Interviewer: How does a small protein grip a site that mixes exposed strand backbone, oily side chains and charged groups? That is the problem posed by the dynein 8 kDa light chain of the Chlamydomonas reinhardtii flagellar outer arm.

The target is: MASGSSKAVIKNADMSEEMQADAVDCATQALEKYNIEKDIAAYIKKEFDRKHNPTWHCIVGRNFGSYVTHETKHFIYFYLGQVAILLFKSG

The starting 84-residue minibinder is: PLELAADEYVYIEVPMPPGEPATPRAVLAALLRILGVEPRPEDLRVSPYLELIEPSEGGVMVRMPEAVFRALREAVERRRREAQ

Structure prediction before any mutation:
């Protein structure tokens, strides 16, 4: 049981484990910097476009359900604390 | 009619082509393409539920009820099954 830190729970992913770790790290940095879900979504998308080439999309909410990978080529769906994050590449 | 949770929304920044007005229908069409399908008129009926909350460089920040997003994802999944 971690105390004082947000916990990452990966619900579904289609990407390398290294990239999954980067997604969690990127989201952790976003939560440290922003308190507002729209800013978190914008931050993660821009960071992944910069680090992993365009074009990424990031959906942030609280409980919008898990969906299958067939809509995208690369994706991760995970919780970080109470925030649900879907990050995927277009195309 | 969609049943909405009072405090449950999703947020996504949707890139928009230069020069195109960011109306809810145009933004929803762009979002559907991002989700992997070409929009049809029936898909765009939920566009009034999209809130365009602020512009961003090259796009617009959107929020919508989680139920609306789930309905969009179901429509996309159905479309993909039909295409197989």
């Amino acid at each position: 049981m971690a105390s004082g830190s947000s916990k990452a729970v990966i619900k579904n992913a289609d990407m390398s484990e290294e990239m999954q770790a980067d997604a969690v790290d990127c989201a952790t940095q976003a939560l440290e910097k922003y308190n507002i879900e729209k800013d978190i979504a914008a931050y993660i998308k821009k960071e992944f476009d910069r680090k992993h080439n365009p074009t990424w999309h990031c959906i942030v909410g609280r409980n919008f359900g898990s969906y299958v990978t067939h809509e995208t080529k690369h994706f991760i769906y995970f919780y970080l604390g109470q925030v649900a994050i879907l990050l995927f590449k277009s195309g | 009619p969609l049943e909405l949770a009072a405090d449950e929304y999703v947020y996504i920044e949707v890139p928009m082509p230069p020069g195109e007005p960011a109306t809810p229908r145009a933004v929803l069409a762009a979002l559907l393409r991002i989700l992997g399908v070409e929009p049809r008129p029936e898909d765009l009926r939920v566009s009034p539920y999209l809130e365009l909350i602020e512009p961003s460089e090259g796009g617009v920040m959107v929020r919508m009820p989680e139920a609306v997003f789930r309905a969009l994802r179901e429509a996309v999944e159905r479309r993909r099954r039909e295409a197989q």

Designer: All structures and binding effects here are computed estimates, untested by experiment. Each mutant is compared with the parent, the best binder so far.

Interviewer: Does the binder hold on more tightly with Y to R at position 11, E to W at 13 and E to V at 66?

Designer: Seemingly not; its predicted grip loosens greatly, and no reliable pose emerges. The parent's Y11 lies against target E37 and K38, and its E66 hydrogen-bonds to target backbone. Arginine may be unwelcome beside that lysine.

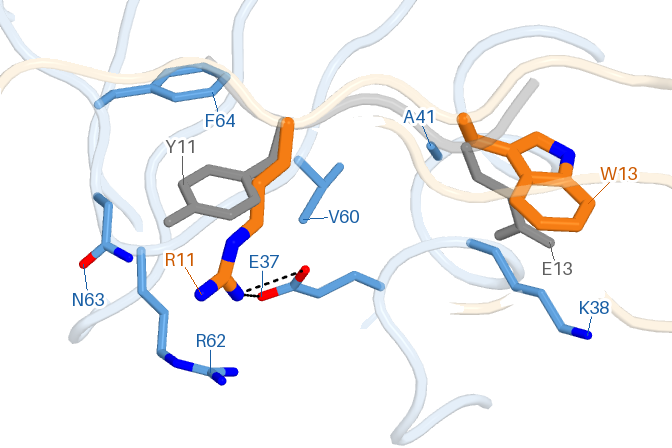
Y to R at 11 and E to W at 13 near target E37, K38 and V60, with the parent overlaid on the new pose (old side chains gray, new orange, target blue). These views use one predicted model apiece and draw its polar contacts as dashes; a bond that most other predictions lack is treated as absent in the text.

Interviewer: Does binding rise after P to E at position 21 and M to W at 61?

Designer: No, predicted binding stays about flat, so the parent stands. Position 21 makes no lasting contact. Tryptophan reaches target A41 and A42 as well as K38, which methionine already touches, without evident net benefit.

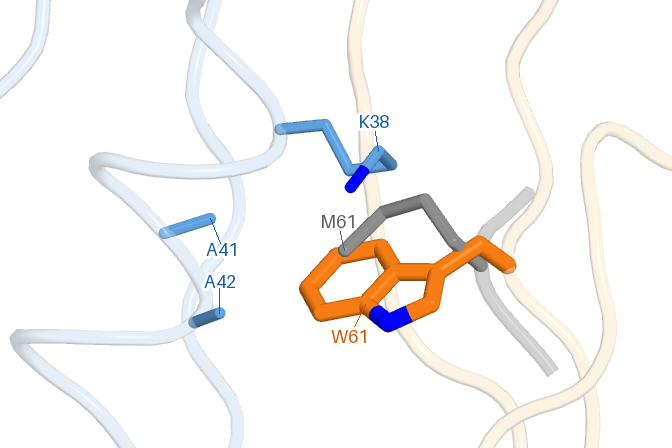
M to W at 61, with target K38, A41 and A42.

Interviewer: Would I to L at position 34 and R to L at 73 improve our hit?

Designer: No, a large predicted setback, with the placement uncertain. The parent's I34 rests on target H57 and F88, and its R73 on target Y67; leucine may fit either spot badly.

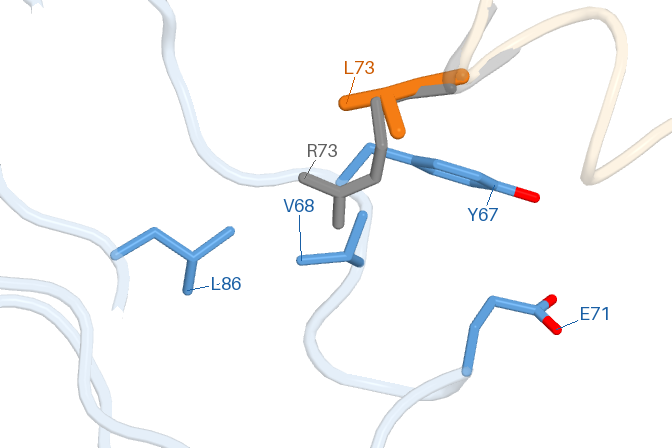
R to L at 73, with target Y67, V68 and E71.

Interviewer: Is the mutant with I to V at position 12 and I to S at 34 a poorer binder?

Designer: Yes, far poorer in prediction, without a dependable pose. Both changes remove hydrophobic bulk, which probably matters where binder I12 meets target I59 and binder I34 meets target H57 and F88.

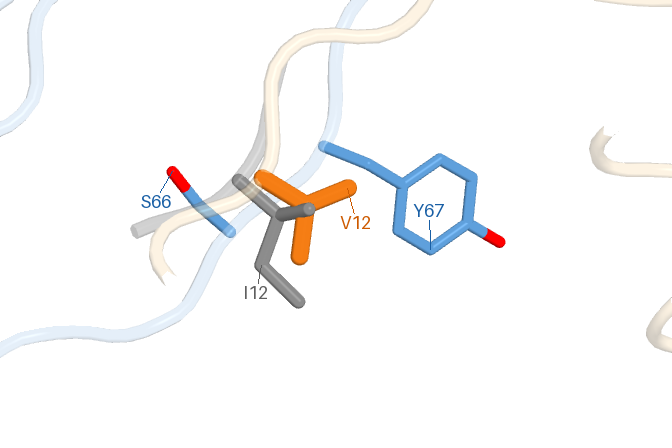
I to V at 12, with target S66 and Y67 and the parent overlaid on the new pose.

Interviewer: Should I prioritize I to V at position 12, V to H at 76 and R to S at 80?

Designer: No, predicted binding falls sharply, and the pose is unresolved. Shortening I12 is again suspect, but the binder also gives up R80, which touches target H70.

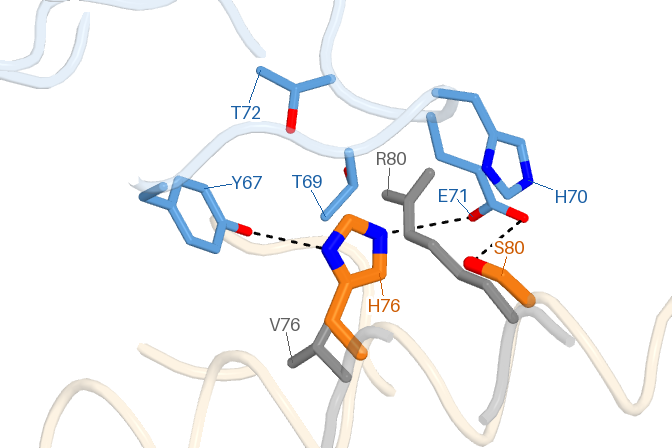
R to S at 80 and V to H at 76, with target Y67, T69 and H70.

Interviewer: Does the grip tighten with M to W at position 61, A to R at 71 and R to Q at 73?

Designer: Seemingly yes, as modelled, and this becomes the parent. Binder Q73 trades arginine's packing against target Y67 for hydrogen bonds to the backbone of G65 and Y67, a natural job for an amide. W61 again covers the target helix, while R71 has no steady partner. The earlier flat result with tryptophan points toward glutamine, without isolating it.

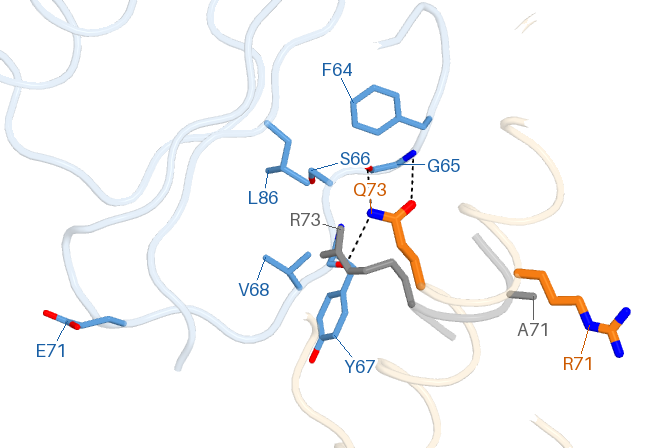
R to Q at 73 and A to R at 71, with target G65, S66 and Y67.

Interviewer: Tell me whether binding rises after L to V at position 35 and E to D at 54.

Designer: No, it is predicted to fall. Binder V35 keeps the backbone bond to target T69, and D54 keeps the salt bridge to target K38, so the contacts don't explain the drop.

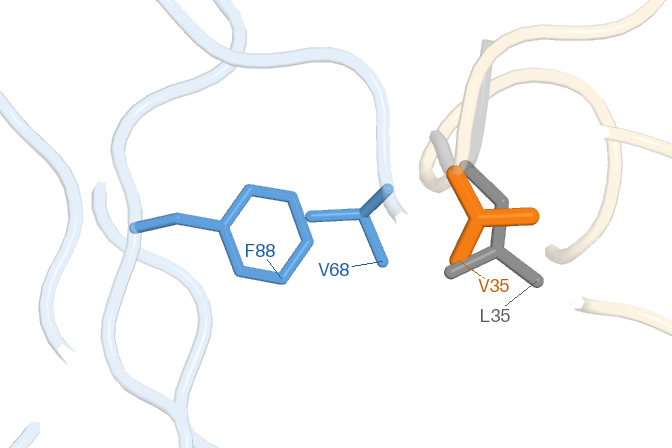
L to V at 35, with target V68 and F88.

Interviewer: Would E to W at position 54 and E to D at 66 improve on the parent?

Designer: No, a major predicted setback. Tryptophan cannot form the salt bridge with target K38, and the shorter aspartate bonds to the backbone of target N63 but no longer R62. Either loss could matter.

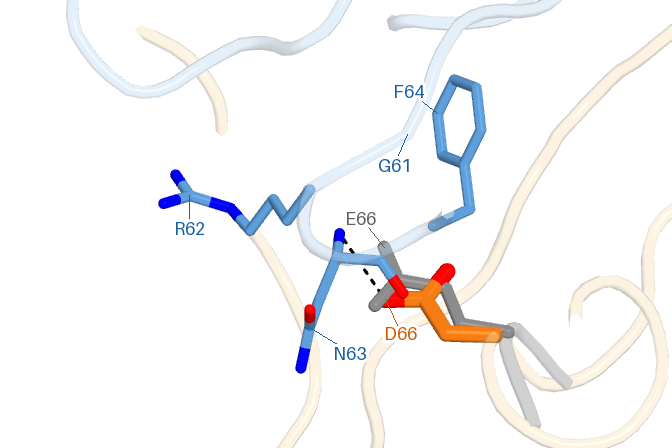
E to D at 66, with target R62, N63 and F64.

Interviewer: Do E to A at position 66 and F to L at 69 make a poorer binder?

Designer: No, a far better one in prediction, and the new parent. Alanine gives up glutamate's hydrogen bonds yet still touches target N63, while leucine keeps phenylalanine's partners, target I59 and F64. Perhaps burying glutamate's charge costs more than its bonds repay, or leucine fits more easily.

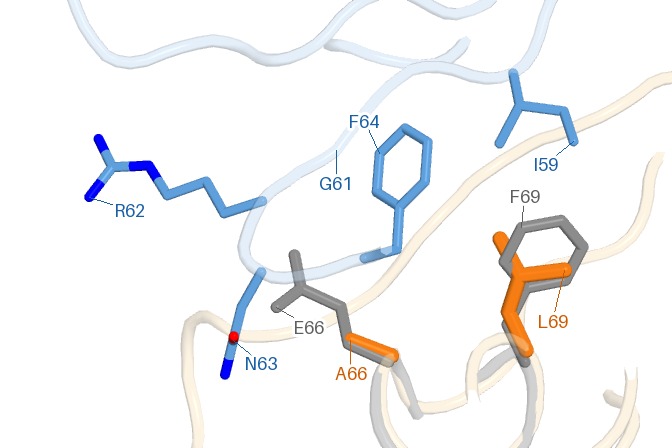
E to A at 66 and F to L at 69, with target I59, N63 and F64.

Interviewer: Do Y to G at position 11 and I to E at 53 deserve priority?

Designer: No, expected binding drops steeply, and the pose shifts. Glycine keeps the backbone bond to target V60 but loses the ring's packing against E37 and K38; binder position 53 also lets go of that lysine. Strand pairing alone seems insufficient.

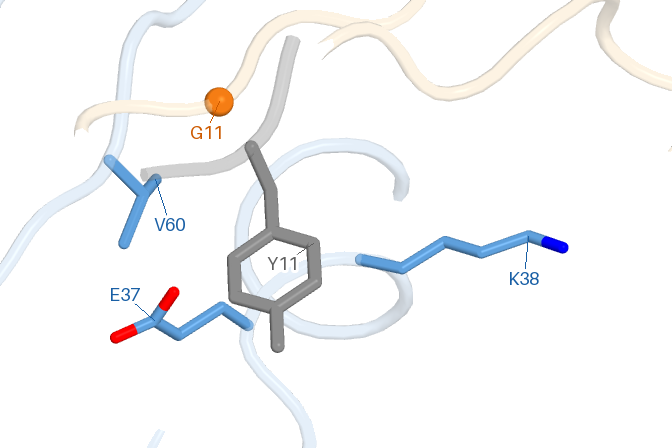
Y to G at 11, with target E37, K38 and V60.

Interviewer: Is the hold tighter with D to E at position 7, E to T at 8 and L to V at 69?

Designer: Seemingly not; the modelled hold is much looser. Threonine loses a hydrogen bond to target N63. Valine touches target F64 but may be too short for I59, which leucine and phenylalanine can reach.

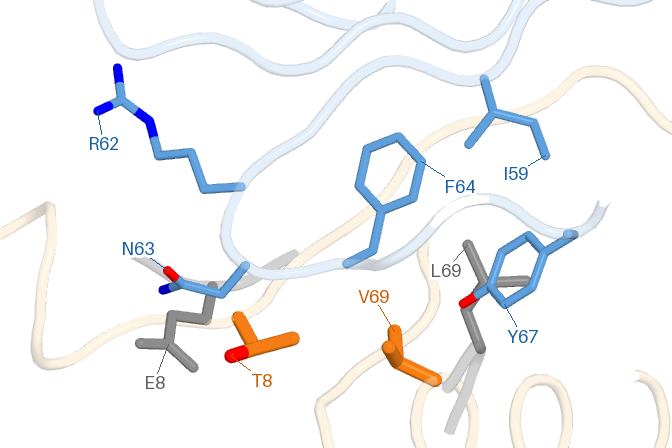
L to V at 69 and E to T at 8, with target I59, N63 and F64.

Interviewer: Does binding rise with P to T at position 15, I to Y at 34 and Q to Y at 73?

Designer: No, it falls heavily in prediction. Threonine loses proline's contact with target H57, binder Y34 misses target F88, and glutamine's bonds to target G65 and Y67 disappear. The binder shifts, possibly to accommodate two bulky rings.

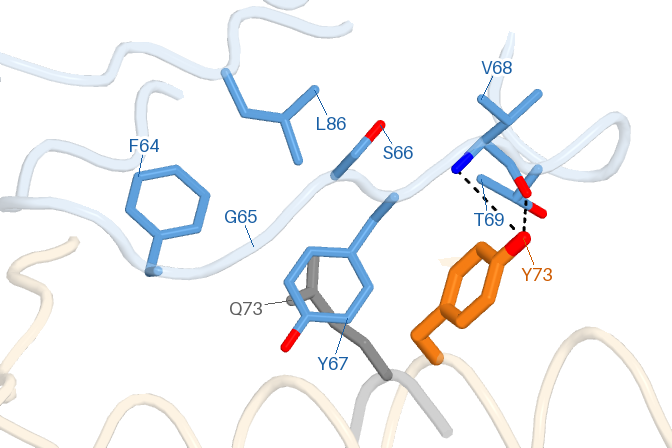
Q to Y at 73, with target Y67, V68 and T69.

Interviewer: Would swapping in R to Y at both positions 70 and 80 be an improvement?

Designer: No, a predicted setback. Binder Y70 settles on target F64 and G65, and Y80 moves from target Y67 to H70. The cost may lie elsewhere: binder I34 leaves target F88, and L35 loses its backbone bond to target T69.

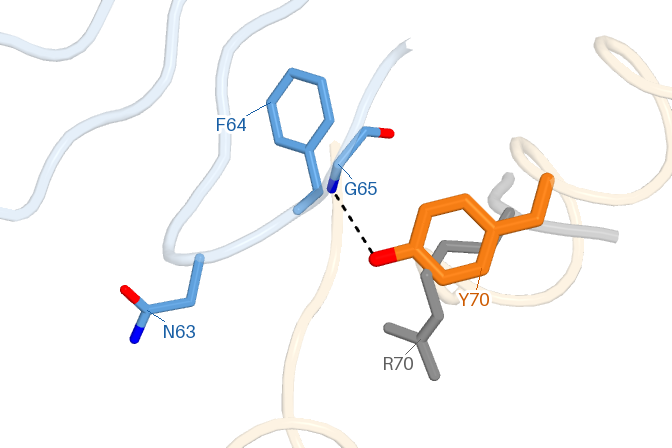
R to Y at 70, with target N63, F64 and G65.

Interviewer: Is the mutant with V to A at position 10 and P to E at 48 poorer?

Designer: No, it is predicted to bind slightly better and becomes the parent. Alanine keeps target F64 but loses I59, and binder E48 has no stable contact. Binder Y9 gains a hydrogen bond to target E37, perhaps because a smaller neighbour lets the strand settle.

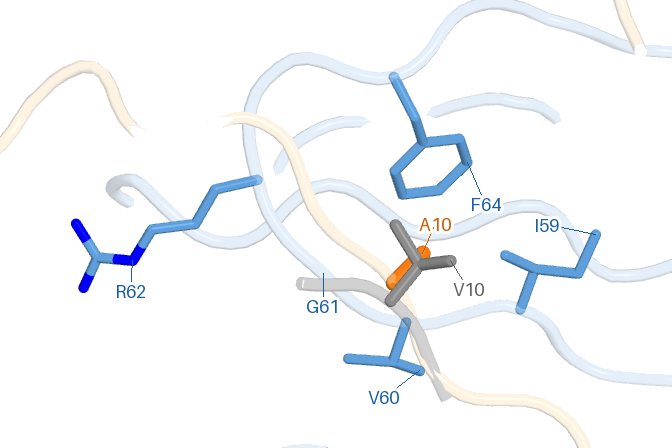
V to A at 10, with target I59 and F64.

Interviewer: Should I prioritize A to E at position 5 and A to Y at 6?

Designer: No particular reason; computed binding is about unchanged, so the parent stays. In this binder loop, glutamate finds no partner, and tyrosine's fuller contact with target N63 apparently adds little.

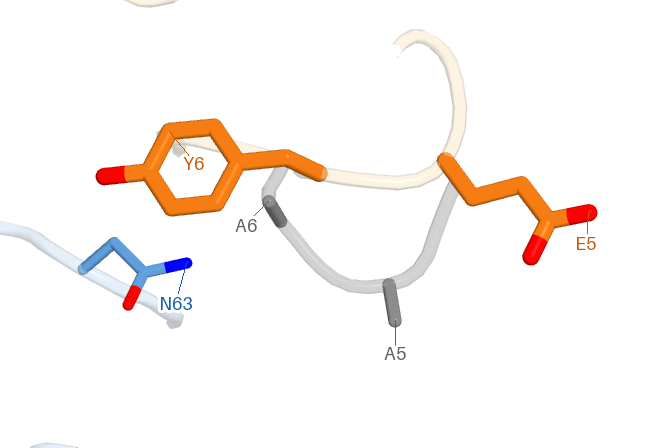
A to Y at 6 and A to E at 5, with target N63.

Interviewer: Do I to A at position 12 and E to Q at 54 tighten the grip?

Designer: Seemingly not; the predicted grip loosens. Alanine only grazes target I59, and neutral glutamine forfeits the salt bridge to target K38. Both plausibly contribute.

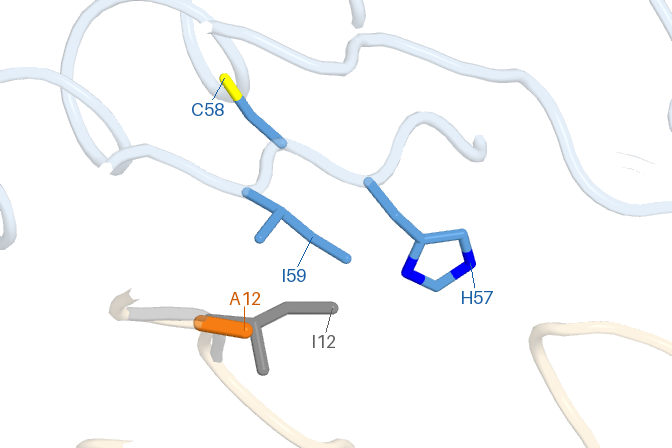
I to A at 12, with target H57, C58 and I59.

Interviewer: Does binding rise after Y to D at position 9, Y to E at 11 and V to A at 76?

Designer: No, predicted binding plunges, leaving no trustworthy pose. Both of the parent's tyrosines lie against target E37, which would probably repel the new acids. Alanine also trims the side chain touching target Y67.

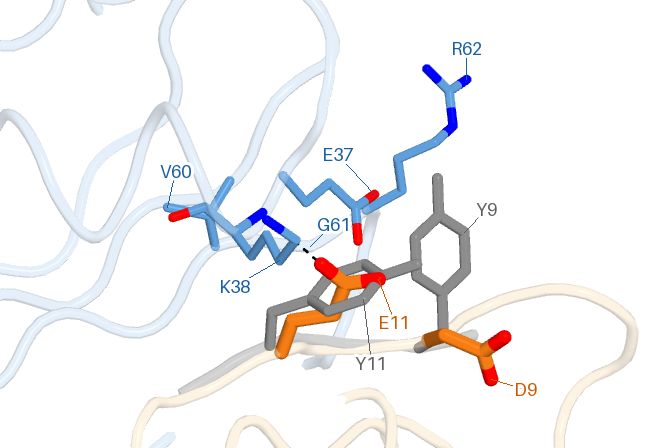
Y to E at 11 and Y to D at 9, with target E37, K38 and R62.

Interviewer: Which design comes out best?

Designer: The one carrying A10, E48, W61, A66, L69, R71 and Q73, predicted to bind far better than the start: PLELAADEYAYIEVPMPPGEPATPRAVLAALLRILGVEPRPEDLRVSEYLELIEPSEGGVWVRMPAAVLRRLQEAVERRRREAQ

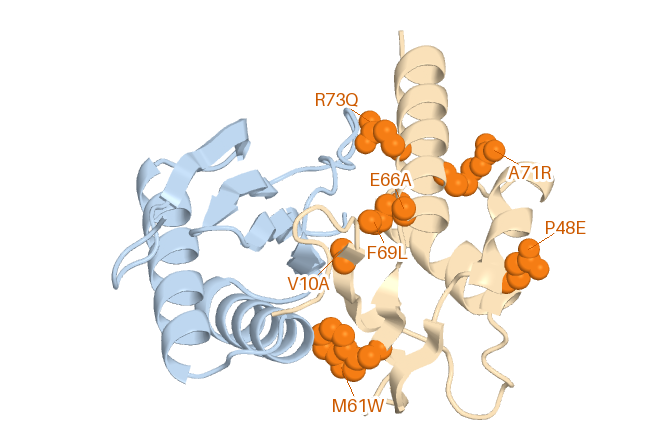
The final complex, with target pale blue, binder pale orange and side chains that differ from the start as orange spheres.

Interviewer: What does this target want from a binder?

Designer: The predictions favor a strand paired with target V60 and R62, with binder tyrosines 9 and 11 covering target E37, K38 and R62. They favor isoleucine at 12 against target I59 and at 34 against target H57 and F88, plus glutamate at 54 for target K38, beside which binder W61 is accommodated.

On the binder's third helix, they favor small alanine at 66, leucine at 69 against target F64, and glutamine at 73, which ends up alongside binder L35, L72 and V76 around target Y67.

They disfavor charges or glycine in place of the strand tyrosines, shrinking I12 or L69, replacing I34 or E54, and adding tyrosines to the third helix. Since every mutant combines changes, each single-position preference remains an inference.